Client: The target is a bacterial DUF2442 domain-containing protein, possibly just one domain of it: MYLAIKDVKPLEDYTLLLKFENNEERIFDVKPYLEIGKFKELKDKNLFESVRVSFDSIEWANQLDLDPELLYEKSYNKSVKRNI

My starting binder is a nanobody: DVQLVESGGGLVNPGGSLRLSCAASGRTSSTAAMGWFRQAPGKEREFVVAILLLASGSDAVSLEGRFTISRDNAKNTVYLQINSLRPEDTAVYYCASLDSDGTSLRFKPENFDYWGQGTLVTVSS

In silico complex, binder last:
């Protein structure tokens, strides 16, 4: 069972604010994925900012998408602070 | 093209553990992810676990704690560790790879480009 995305907001430095269907808000860093194939196109800020919710996940204007379980597993909770 | 060869399937008792291997060969330089799917009789293939092959290192995505994936870069091999086996885990397990030239990093069967022939795991009662 996985959590669907219900809202996405592009942030600075190729990060995304994601809201999952359980109302968790998490930060996802897209930078590691900018080296994979057509994801290199997201280095264009206008394209990066085109992100929107699509079906159960997110999609950019060039039809790139990411798995919702990947988004959850590799994001971190917005309210978590670094302790060290 | 990429060739994938699974091994390690067999008959195991409930509660046991099993490690499956998938050796990749051929043109692997464009592989973005490798993963494991399974198909029980009369059911659709379903996603089990994947590992992303990033330039900065490998990143695993696991949906359930009983299933973990690891990679041996030197051998171009990924492993699926299955713990606490249950009869409902009985299925053919397939290794699959996803090339980086598509638009989707979704872990669904239709998004994966190359497939192994499968290895049968049977969990007895």
């Amino acid at each position: 069972m996985y959590l669907a995305i219900k809202d996405v907001k592009p942030l600075e430095d190729y990060t995304l604010l994601l809201k999952f269907e359980n109302n968790e808000e998490r930060i996802f860093d897209v930078k590691p994925y900018l080296e994979i194939g057509k994801f290199k196109e997201l280095k264009d800020k206008n394209l990066f900012e085109s992100v929107r919710v699509s079906f159960d996940s997110i999609e950019w204007a060039n039809q790139l998408d990411l798995d919702p379980e990947l988004l959850y597993e590799k994001s971190y909770n917005k309210s978590v602070k670094r302790n060290i | 093209d990429v060739q994938l060869v699974e091994s390690g399937g067999g008959l195991v008792n409930p509660g046991g553990s099993l490690r499956l291997s998938c050796a990749a060969s051929g043109r692997t330089s464009s592989t973005a992810a490798m993963g494991w799917f399974r198909q029980a009789p009369g059911k659709e293939r379903e996603f089990v676990v994947a590992i992303l092959l990033l330039a900065s290192g490998s990143d695993a995505v696991s949906l359930e704690g009983r299933f973990t994936i690891s990679r041996d870069n030197a051998k171009n091999t990924v492993y699926l560790q299955i713990n606490s086996l249950r009869p409902e885990d009985t299925a053919v397990y397939y290794c699959a790879s996803l090339d980086s030239d598509g638009t989707s990093l979704r872990f669904k069967p239709e998004n994966f480009d190359y497939w192994g022939q499968g290895t049968l795991v049977t969990v007895s009662s």

What is the site like?

Consultant: Numbering each chain sequentially, the target presents helical residues including Y33, F39, L70 and K74, a strand around D65, and loop residues I36, D56 and D67. The nanobody meets them with CDR2, the adjoining framework and CDR3. All structures and binding changes here are computed, with outcomes reflecting how a structure prediction model rates each variant's interface.

Client: Take S56K+T103Y first. In CDR2, S56 has no steady contact; in CDR3, T103 rests against target K38 and L64 and pairs its backbone with D65.

Consultant: This is predicted to be neutral, so the start remains the running best. K56 finds no partner and Y103 keeps threonine's contacts, suggesting room for a ring there.

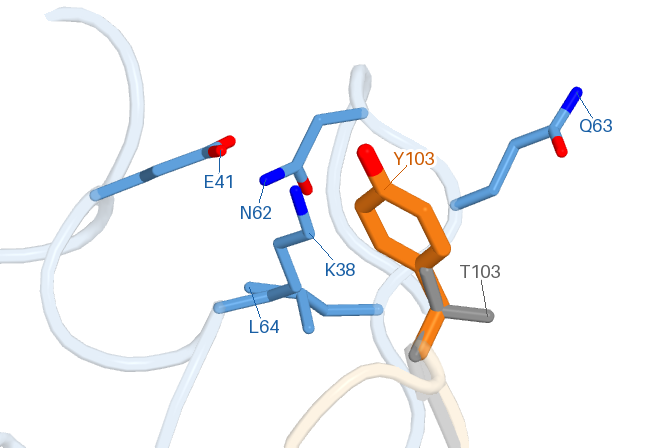
T103Y near target K38 and L64, with the old side chain gray, the new orange and target residues blue. Throughout, dashed lines are the polar contacts of just the one model drawn; a bond that most other predictions lack is treated as absent in the text.

Client: What about T103N+S104Q? Next to that same threonine, S104 hydrogen-bonds to target D65.

Consultant: The modelled interaction gets weaker. Both residues bond to D65, but N103 trades its packing on target K38 and L64 for a hydrogen bond to K38. Losing nonpolar contact may be the cost.

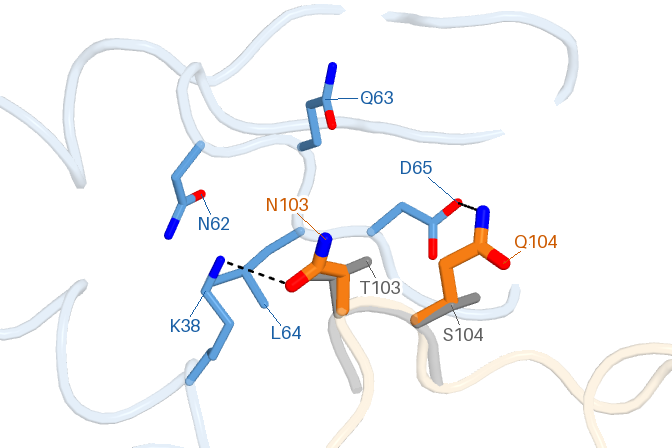
T103N+S104Q with target K38, L64 and D65.

Client: And L54F+R106H? CDR2's L54 lies against target Y33 and I36, while CDR3's R106 leans on D65 and forms a salt bridge with target D56.

Consultant: It is a poorer predicted binder. F54 additionally reaches target P32, but H106 shifts to D67 and P68. Shorter and mostly uncharged, histidine gives up the salt bridge, which plausibly outweighs the added contacts.

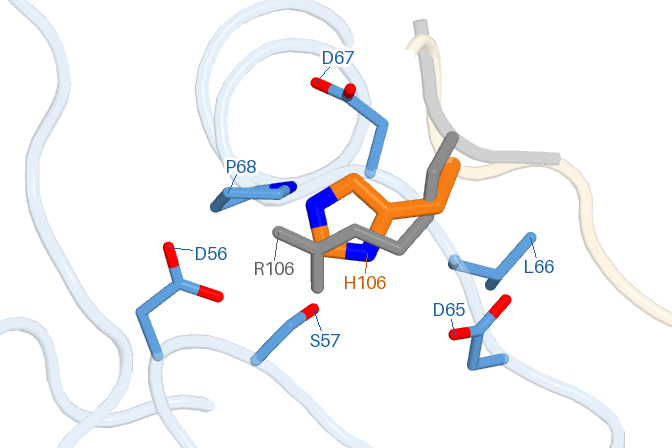
R106H near target D56, D65, D67 and P68.

Client: How does S56T+D59R fare? Binder S56 is free, and D59 in CDR2 makes a salt bridge with target K74.

Consultant: The pair is predicted to be strongly deleterious, and no reliable pose emerges. Putting a positive charge opposite K74 is the likely problem.

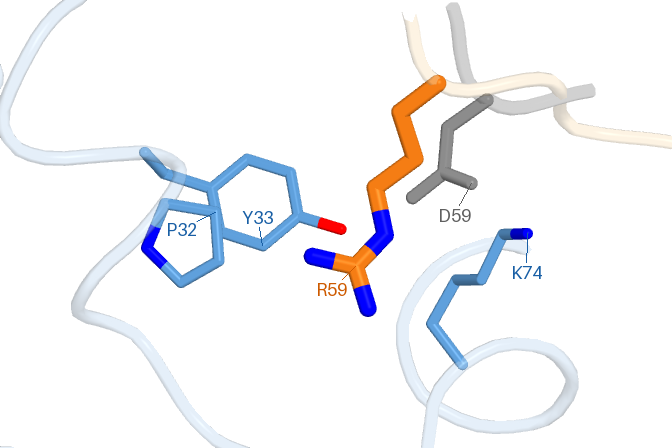
D59R with target P32, Y33 and K74.

Client: Consider L52F+D101G. CDR2's L52 sits on target Y33 and L70, and CDR3's D101 only grazes K38.

Consultant: Predicted binding is essentially unchanged, so neither is kept. F52 has leucine's partners and G101 has none. That hydrophobic patch seems to accept either side chain.

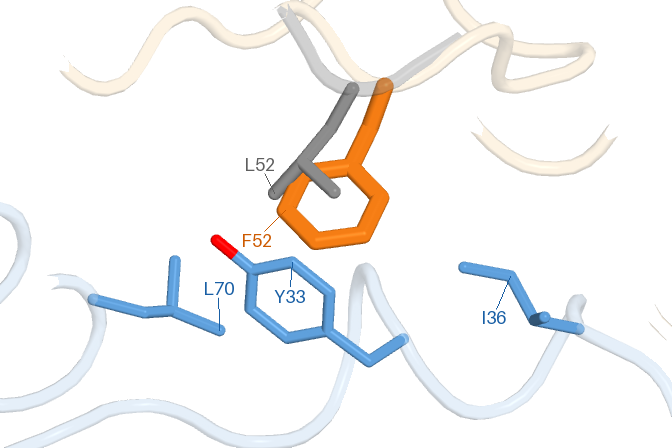
L52F beside target Y33, I36 and L70.

Client: What of L105W+R106K? CDR3's L105 contacts target F39 and L66, with backbone bonds to D65 and D67; R106 bridges to target D56.

Consultant: The modelled interaction gets stronger, making this the running best. W105 keeps those partners and adds target I36, while K106 retains the salt bridge and adds D67. Binder F107 gains target L70, though T103 loses L64. The larger ring probably fills the hydrophobic surface better, but the substitutions' shares are unknown.

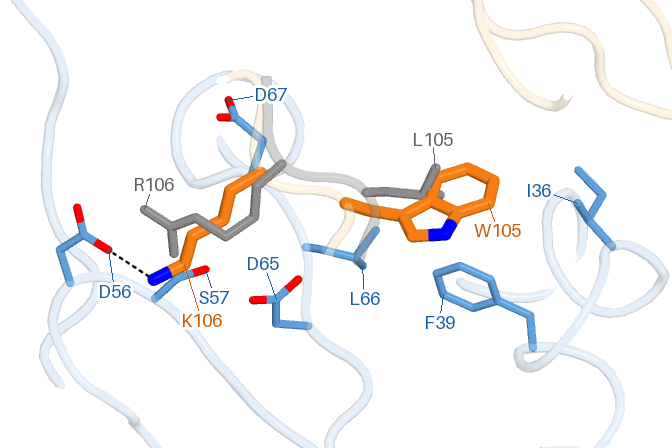
L105W+R106K among target I36, F39, D56, L66 and D67.

Client: On that background, D101Y+G102F? Both CDR3 residues brush target K38, and G102 also skims L64.

Consultant: Predicted binding falls sharply. Y101 has no steady partner and F102 scarcely reaches target L64. The contacts don't explain the drop; adjacent bulky rings might distort the loop.

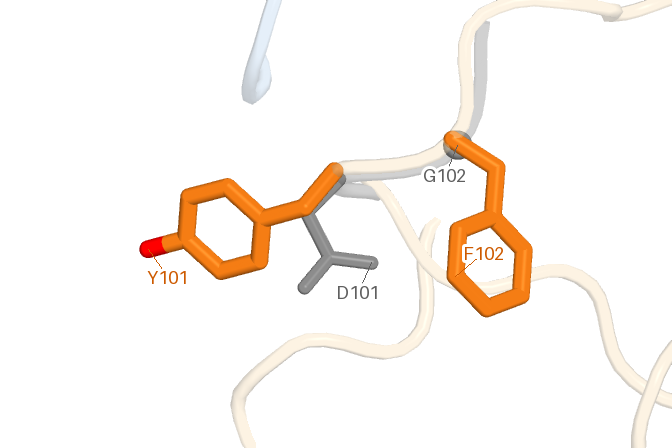
D101Y+G102F, with no target residue close enough to draw.

Client: And S56R+D59W? Binder S56 now grazes target P32, and D59 still pairs with K74.

Consultant: This is a much poorer predicted binder. R56 is unengaged, while W59 spreads over target F28, P32, Y33, L70 and K74. The salt bridge disappears, as do some framework and CDR3 contacts, so the extra packing apparently cannot compensate.

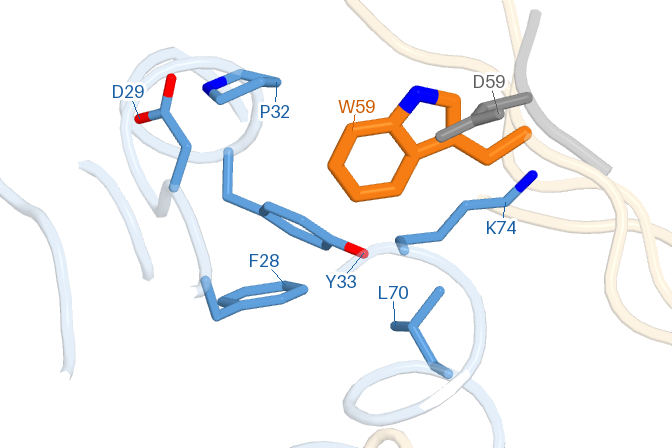
D59W amid target F28, P32, Y33, L70 and K74.

Client: What happens with G102K+K108L? In CDR3, G102 skims target K38 and L64, and K108 has no lasting contact.

Consultant: It is predicted to be beneficial and becomes the running best. Neither new side chain engages the target any further, although binder T103 picks up target Q63. The effect may be indirect, through loop shape.

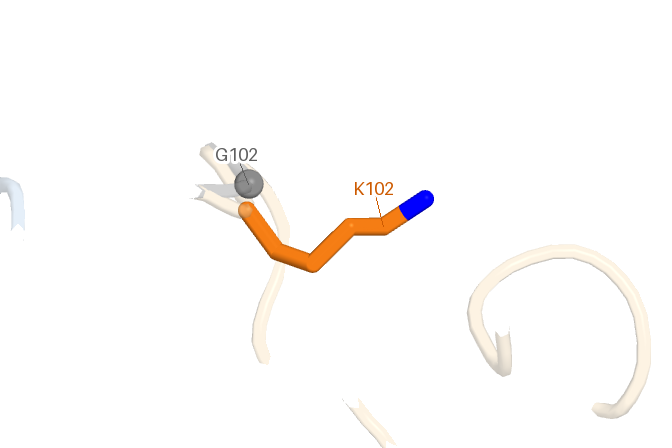
G102K, with no target residue within drawing range.

Client: How about L54I+T103D? Binder L54 contacts target Y33 and I36; T103 now rests on K38 and Q63, its backbone bonded to D65.

Consultant: The modelled interaction gets much weaker. Those contacts persist and D103 even forms a salt bridge with target K38, though framework L63 loses target E69. Aspartate may be costly to bury near acidic D65, or the branched I54 may fit less well.

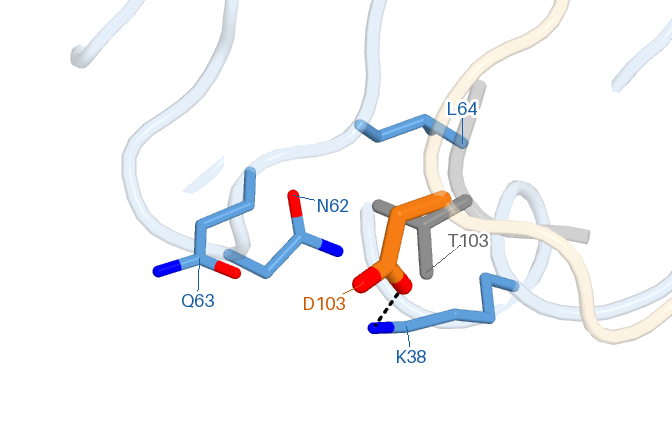
T103D beside target K38, Q63 and L64.

Client: And L53F+D99E? CDR2's L53 hardly reaches target I36, and CDR3's D99 has no steady partner.

Consultant: This is a better predicted binder, and both substitutions join the running best. F53 still only brushes target I36 and E99 stays free, so the contacts offer no explanation.

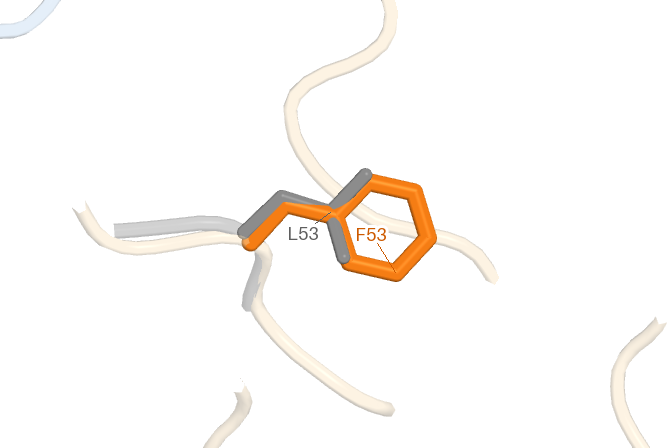
L53F, with no target residue near enough to show.

Client: What about T31I+L98R, in CDR1 and CDR3? Neither original residue steadily touches the target.

Consultant: The prediction is neutral, and the running best stands. The replacements stay out of contact too, which probably explains it. Elsewhere, binder D59 gains a hydrogen bond to target Y33 and T103 loses Q63.

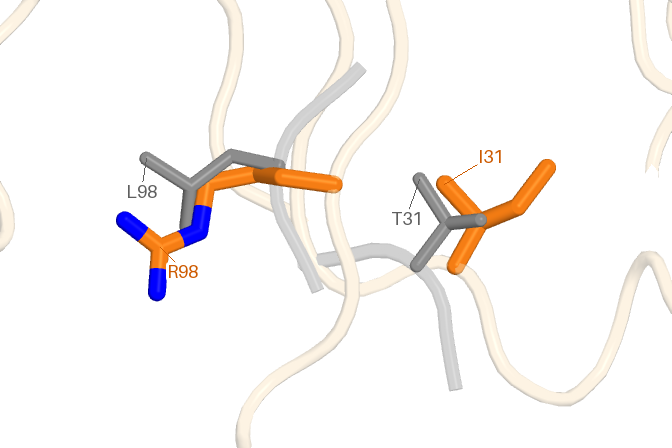
T31I+L98R, with no target residue close enough to include.

Client: Consider D101W+K106F. Binder D101 grazes target K38, while K106 bridges to D56 and lies along D65 and D67.

Consultant: Predicted binding drops steeply, leaving no dependable pose. Phenylalanine cannot balance those acidic residues, though bulk at binder position 101 may also hurt.

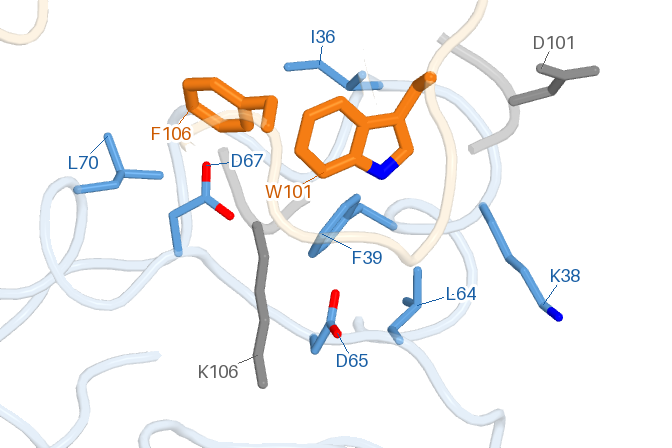
D101W+K106F with target K38, F39, D65 and D67.

Client: And S104G+K106H? These remove serine's hydroxyl, bonded to target D65, and the lysine paired with target D56.

Consultant: The combination is predicted to be highly deleterious. G104 scarcely meets target D65, and H106 hydrogen-bonds to D56 and D65 without a salt bridge. Losing the charge, the hydroxyl or both probably loosens the loop's hold.

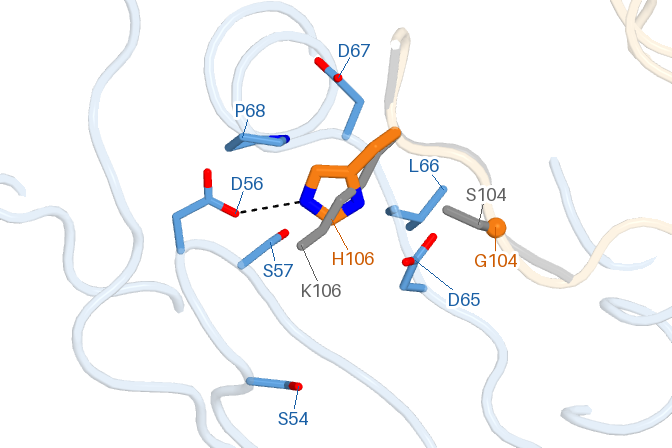
S104G+K106H near target D56, D65 and P68.

Client: How does F53R+F107H do? Binder F53 brushes target I36; CDR3's F107 covers D67 and L70, with a backbone bond to D67.

Consultant: The modelled interaction is far weaker, with no trustworthy pose. Both substitutions put polar groups near hydrophobic target residues, and either could be responsible.

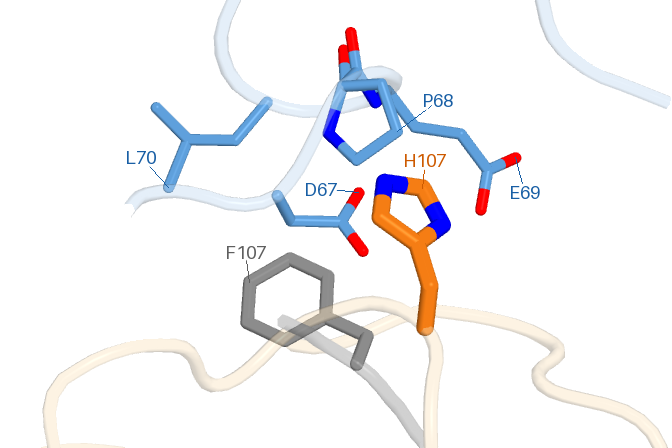
F107H overlaid on the earlier design's pose, with target D67, P68, E69 and L70.

Client: And A32G+F53L? CDR1's A32, like F53, only just reaches target I36.

Consultant: Predicted binding holds about level, so neither is adopted. G32 loses contact, L53 still grazes target I36, and binder S62 gains a backbone bond to target E73. Phenylalanine at 53 therefore looks dispensable in this pairing.

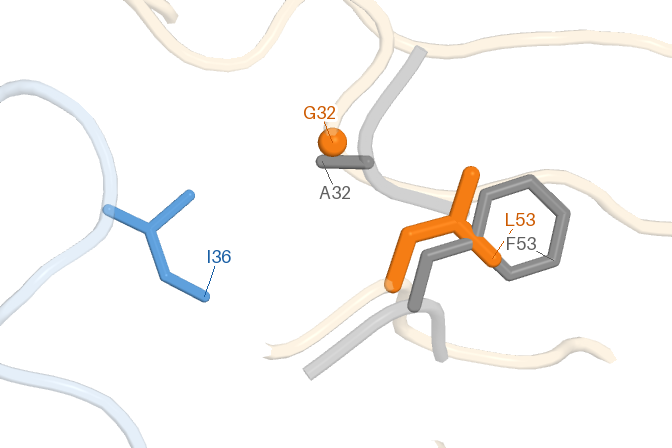
A32G+F53L beside target I36.

Client: Which design is best overall?

Consultant: The one carrying L53F+D99E+G102K+L105W+R106K+K108L, a far better predicted binder than the start, with a confidently modelled interface: DVQLVESGGGLVNPGGSLRLSCAASGRTSSTAAMGWFRQAPGKEREFVVAILFLASGSDAVSLEGRFTISRDNAKNTVYLQINSLRPEDTAVYYCASLESDKTSWKFLPENFDYWGQGTLVTVSS

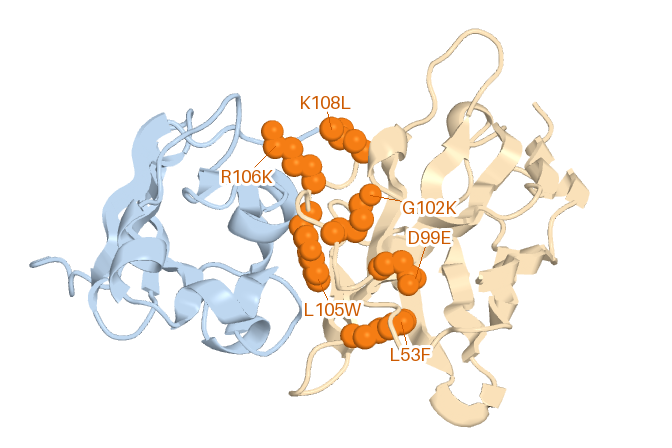
The final complex, with the target pale blue, the binder pale orange and changed side chains as orange spheres.

Client: So what does this target want from a binder?

Consultant: The predictions favor a CDR3 whose backbone bonds to target D65 and D67. On that loop they favor tryptophan at 105 against target I36, F39 and L66, a positive side chain at 106 for target D56, and phenylalanine at 107 over target L70. Threonine or tyrosine suits binder position 103, and serine 104 supplies a hydrogen bond to target D65. In CDR2 and the framework, they favor hydrophobic residues at 52, 54 and 61 against the target's Y33 and L70 patch, and aspartate at 59 opposite target K74.

They disfavor designs that give up either salt bridge, place asparagine or aspartate at 103, put large rings at 101, or make 53 and 107 polar together. Because substitutions come in pairs, each single-position preference remains an inference.